# Side-chain substitutions in a nanobody against Rhodococcus UdgX

The site on this UdgX family uracil-DNA binding protein from Rhodococcus mixes acidic loops, basic side chains and exposed hydrophobic groups. A binder must cover the nonpolar surface while accommodating charges of both signs, which are costly to remove from water. Here the binder is a 122-residue nanobody. All structures and outcomes are computed views of the interface, not laboratory measurements.

Target sequence: MVVHPGAQNHLPDTRDIVSLATAVAGCRGCDLYRAAEPAVFGAGPTSARILLVGDQPGDDDLDAESWAGFAEPFAGHAGRLLDDALAAAGIDRHDVYRTTAVKHVRFDRAGRRRIRKKPSGSQITACRPWLLAELAVVRPRVVVCLGATAAHSLLGADVRVAGRRGTILRLPEWLHVAGDPAVIVTIHPSAVLRAWTNQDDAFDSLVRDLRRAVGYAGETAPVSPADRCP

Starting nanobody: QVQLQESGGGLVQAGGSLRLSCAASGNTPGIFIMGWYRQAPGKEREFVASISNLGSTLYADSVKGRFTISRDNAKNTVYLQMNSLKPEDTAVYYCAVAAALEPGGGIVETYWGQGTQVTVSS

Numbering is sequential along each chain rather than by an antibody scheme. Each mutant is built on and compared with the baseline, the best design so far.

## F32D/S56L

Binder Phe32, in CDR1, rests against target Leu193 and Arg194. Binder Ser56, in CDR2, touches target Arg80 and hydrogen-bonds to His77 through both backbone and side chain. The predicted binding outcome, relative to the starting design, is a loss.

Asp32 forms a salt bridge with Arg194 but lies near the target's Asp61. Leu56 reaches target Leu81 but gives up the side-chain bond to His77. Charge repulsion or the missing bond could be responsible, and the pair is dropped.

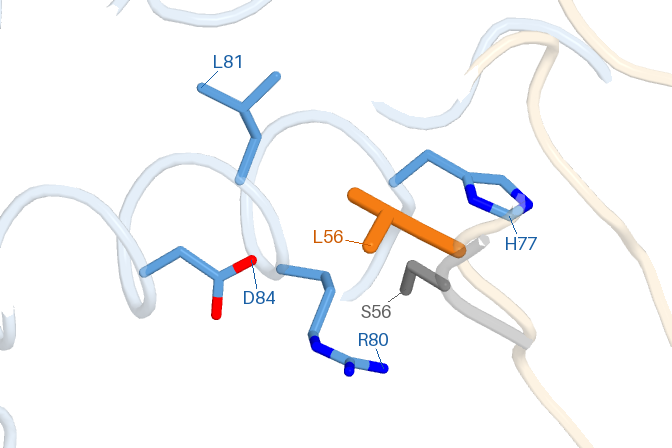
S56L near target His77, Arg80 and Leu81, with the old side chain gray, the new one orange and target residues blue. In every panel, a dashed line is a polar contact in that particular model; the discussion ignores those that don't recur across predictions.

## F32D/L58I

The same replacement of Phe32 accompanies a substitution at CDR2 Leu58, which lies against target Gly76 and His77. Following F32D/L58I, the modelled complex shows improved binding, and this mutant becomes the baseline.

Asp32 again pairs with target Arg194, while Ile58 keeps leucine's contacts and adds target Arg80. In CDR3, Val108 and Thr110 gain backbone hydrogen bonds to target Arg116 and Arg114. Isoleucine's branching may fit this surface better, but the two effects are not separated.

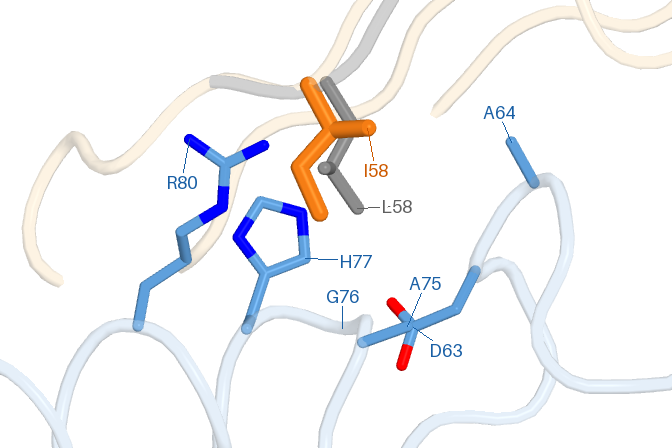
L58I beside target Gly76, His77 and Arg80.

## S56N/G105E

Binder Ser56 hydrogen-bonds to target His77, and CDR3 Gly105 only grazes target Arg194. With S56N/G105E, the nanobody is predicted to rank far below the baseline as a binder.

Asn56 loses the His77 bonds, and Glu105 forms no salt bridge with Arg194. The longer amide probably cannot reproduce serine's geometry, although replacing glycine may also disturb CDR3. Neither substitution is kept.

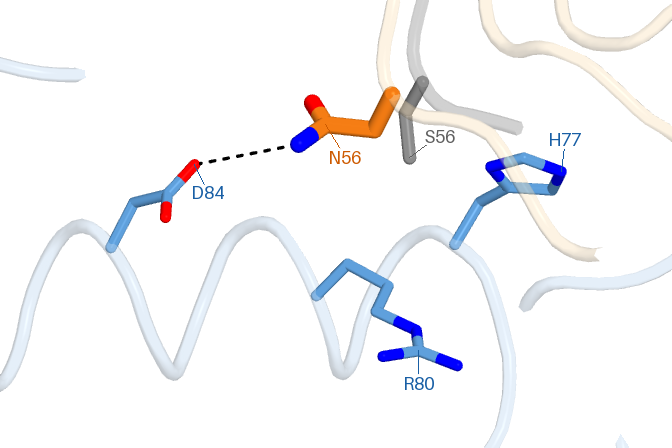
S56N beside target His77, Arg80 and Asp84.

## L54T

Leu54, in CDR2, contacts target Leu193 and Gln199. Predicted binding under L54T is severely impaired, so leucine stays.

No reliable bound arrangement emerges, leaving the new contacts unknown. Threonine is shorter and more polar, and plausibly fails to cover this largely hydrophobic patch.

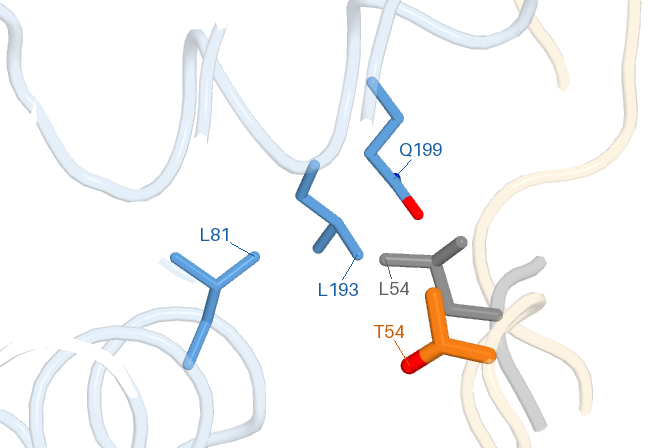
L54T with target Leu81, Leu193 and Gln199.

## L54F

Phenylalanine now replaces the same leucine beside target Leu193 and Gln199. The resulting complex is predicted to be about as tight as the baseline, which is retained.

The ring keeps both contacts and extends to target Leu81 and Phe203, while framework Tyr37 loses a hydrogen bond to the backbone of target Leu62. The patch evidently has room for a larger hydrophobe, though the added contact brings no net benefit here.

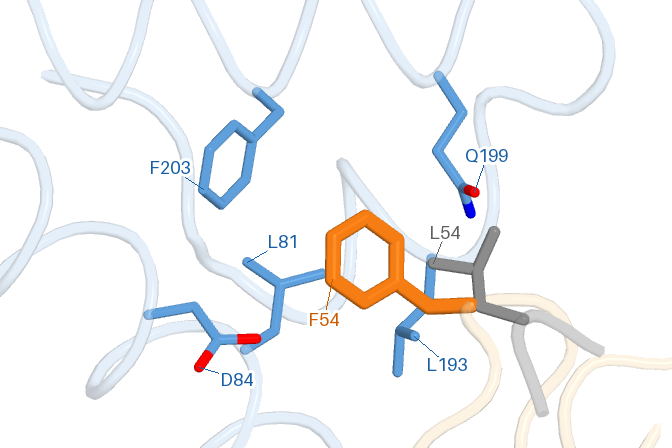
L54F among target Leu81, Leu193, Gln199 and Phe203.

## I107V

Ile107, in CDR3, makes only glancing contact with target Ile115 and Arg116. The computed binding outcome for I107V is a wash, and the baseline stands.

Valine brushes the same residues, suggesting that the deleted methyl group contributes little.

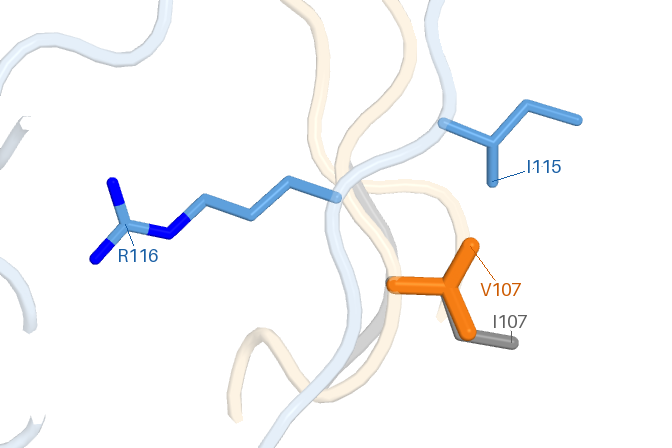
I107V near target Ile115 and Arg116.

## V97R/G106S

In CDR3, Val97 lightly touches target Leu62, and Gly106 skims target Arg116, Lys117 and Lys118. Following V97R/G106S, the modelled complex shows greatly impaired binding, and the pair is discarded.

Arg97 finds no stable partner, and Ser106 only grazes Arg116. Elsewhere, binder Asp32 loses its salt bridge, and Asn53 and Val108 lose hydrogen bonds to the target backbone. Such scattered losses suggest that the loops shift, perhaps to accommodate the bulky arginine.

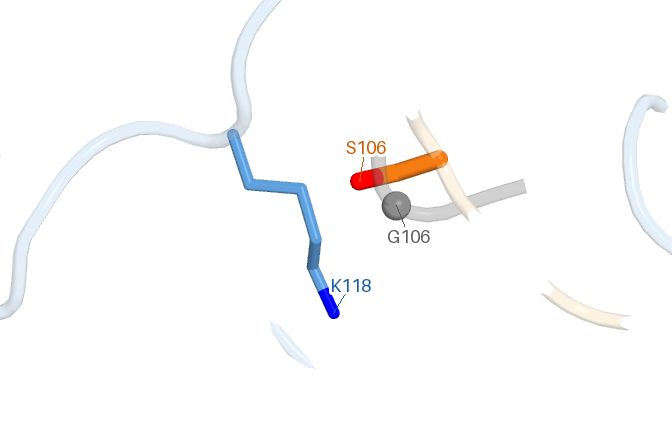
G106S near target Lys118.

## I33R/T110L

CDR1 Ile33 sits against target Asp60, Leu62 and His77. CDR3 Thr110 hydrogen-bonds to target Asp61 and, backbone to backbone, to Arg114. With I33R/T110L, the nanobody is expected to bind far less well than the baseline, which stays.

The mutant cannot be placed on the target with confidence. Arginine may be too large despite the nearby acid, and leucine lacks threonine's hydroxyl; either could matter.

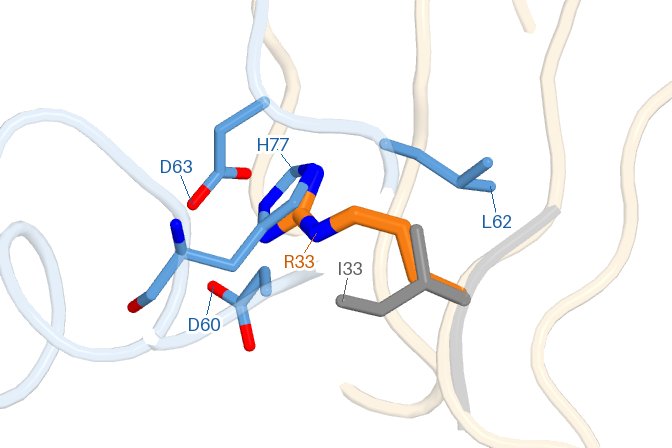
I33R overlaid on the baseline pose, with target Asp60, Leu62 and His77.

## G105S

Binder Gly105 lies at the edge of the interface, just reaching target Arg194. Predicted binding under G105S is impaired, and glycine is retained.

Ser105 has no persistent target contact, so contacts explain little. The loop may need a backbone conformation that glycine adopts more easily.

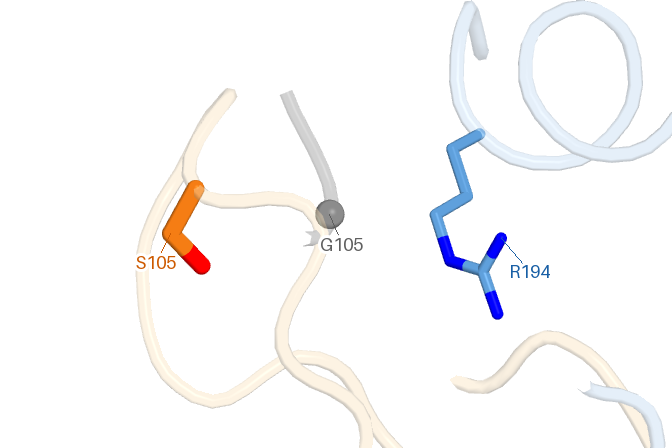
G105S near target Arg194.

## L54F/G106S

This mutant combines substitutions at binder Leu54, which touches target Leu193 and Gln199, and binder Gly106, which skims target Arg116 through Lys118. The complex is predicted to be tighter than with the baseline, and both are carried forward.

Phe54 contacts target Leu81, Asp84, Gln199 and Phe203, while Ser106 settles against target Lys118. Since L54F alone is neutral on the same baseline, serine appears to make the difference, possibly by steadying CDR3. Whether it needs Phe54 to do so is untested.

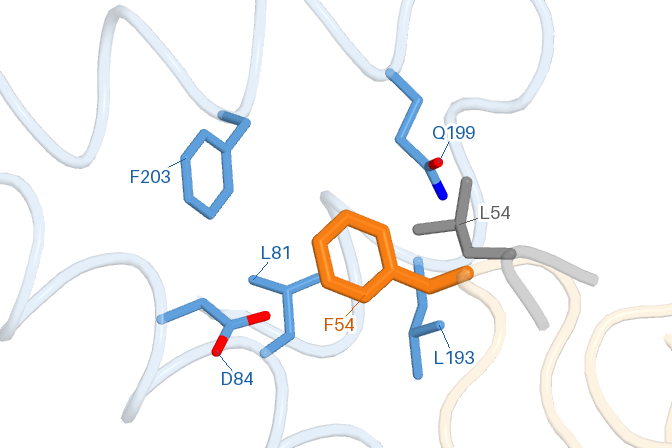
L54F among target Leu81, Asp84, Gln199 and Phe203.

## S50M

Ser50, in CDR2, hydrogen-bonds to target His77. Against the new baseline, the predicted binding outcome for S50M is a large loss, so serine stays.

No dependable pose is obtained. Methionine removes the hydroxyl and adds bulk, which probably disrupts the close fit around His77.

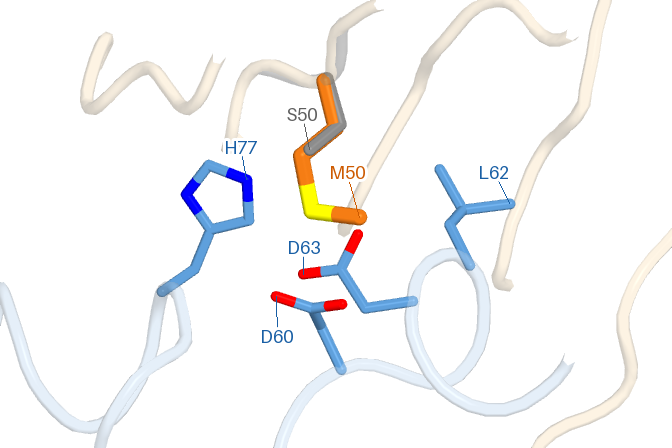
S50M overlaid on the baseline pose, with target Leu62, Asp63 and His77.

## S50A/T110L

Alanine replaces binder Ser50, the partner of target His77, and leucine replaces binder Thr110, now only loosely touching target Asp61, Leu62 and Arg113. Following S50A/T110L, the complex shows sharply impaired predicted binding, and the baseline is unchanged.

The pose is again uncertain. Alanine is unlikely to crowd His77, which hints that the hydroxyl itself matters. However, both mutants containing T110L fare badly, so the cause remains ambiguous.

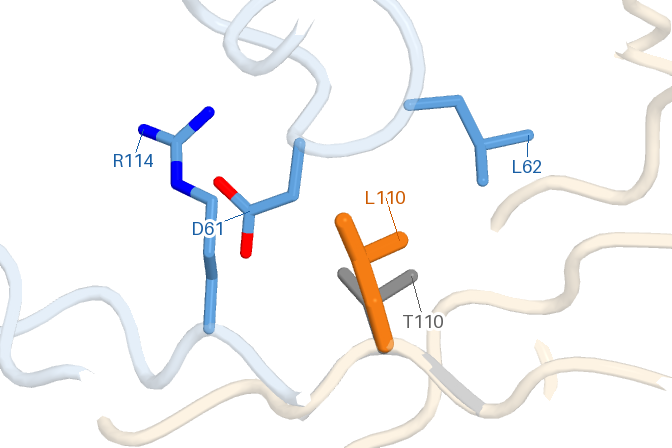
T110L overlaid on the baseline pose, with target Asp61, Leu62 and Arg114.

## I31R/E109S

CDR1 Ile31 brushes target Trp196, and CDR3 Glu109 forms a salt bridge with target Arg113. With I31R/E109S, the nanobody is predicted to rank alongside the baseline and is not adopted.

Neither new side chain holds a target contact, while binder Pro103 comes to rest on Trp196. The salt bridge may be worth little, or the new packing may offset its loss.

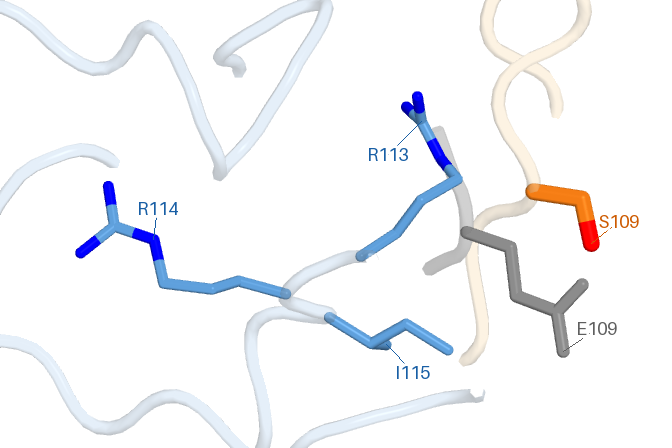
E109S near target Arg113, Arg114 and Ile115.

## S52Q/E109T

CDR2 Ser52 lies against target His77, while binder Glu109 pairs with target Arg113. Computed binding under S52Q/E109T is strongly impaired, and both substitutions are dropped.

There is no trustworthy pose to inspect. Because the preceding mutant tolerates losing Glu109, crowding of His77 by glutamine is the likelier cause, although an effect of threonine is not excluded.

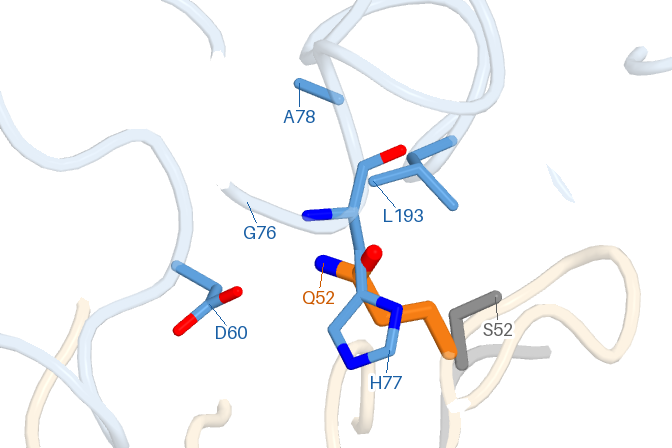
S52Q overlaid on the baseline pose, with target Gly76, His77 and Leu193.

## D32F

Binder Asp32 now touches target Arg194 and hydrogen-bonds to Trp196; D32F restores the starting residue. The complex is predicted to be tighter than with the baseline, and the reversion is kept.

Phe32 lies against target Asp61, Leu193 and Arg194. Binder Pro103 gains contact with target Trp196, while binder Ile58 loses target Arg80. Covering nonpolar surface without placing a negative charge near Asp61 plausibly outweighs aspartate's polar bonding. The earlier F32D/L58I gain may therefore owe more to Ile58, although the backgrounds differ.

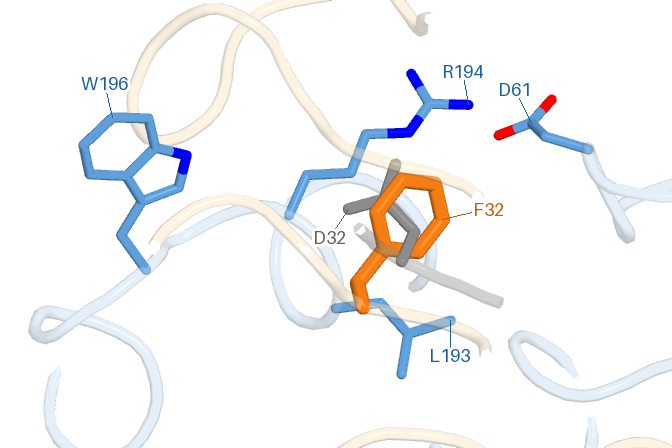
D32F among target Asp61, Leu193, Arg194 and Trp196.

## L54F/L58I/G106S and the preferences of the site

The best design overall carries L54F/L58I/G106S. It is predicted to bind far better than the starting nanobody, with a confidently modelled interface.

Final sequence: QVQLQESGGGLVQAGGSLRLSCAASGNTPGIFIMGWYRQAPGKEREFVASISNFGSTIYADSVKGRFTISRDNAKNTVYLQMNSLKPEDTAVYYCAVAAALEPGGSIVETYWGQGTQVTVSS

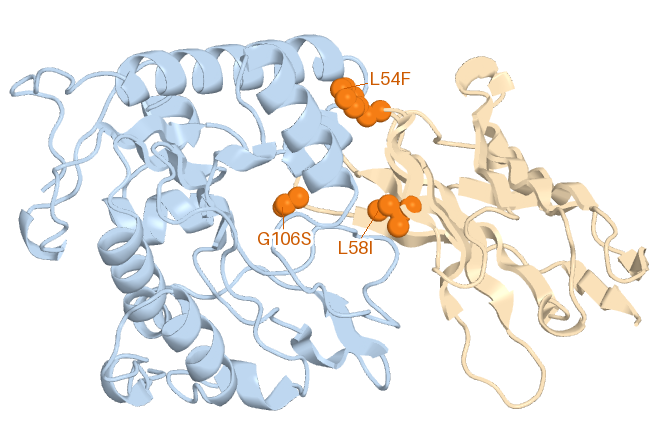
The final complex, with the target pale blue, the binder pale orange and side chains that differ from the start as orange spheres.

The predictions favor a close CDR2 fit around target His77, with small serines at binder positions 50, 52 and 56 and isoleucines at 58 and CDR1 position 33. Binder Asn53 adds hydrogen bonds to target Gln199 and the Leu193 backbone. Position 54 calls for a sizeable hydrophobe, leucine or phenylalanine, facing the target helices near Leu81 and Phe203. At binder position 32, phenylalanine against target Leu193 and Arg194 is preferred to aspartate.

CDR3 covers target Leu62, Arg194 and Trp196. Here the predictions favor binder Gly105 and, alongside Phe54, Ser106, although its contact with target Lys118 is not prominent in the final model. Binder positions 31, 107 and 109 tolerate some change.

The clearest choices to avoid are threonine at 54, methionine at 50 and replacement of Gly105. Larger residues at 52 or 56, arginine at 33 or 97, and leucine at 110 are also disfavored, though only on the evidence of paired substitutions.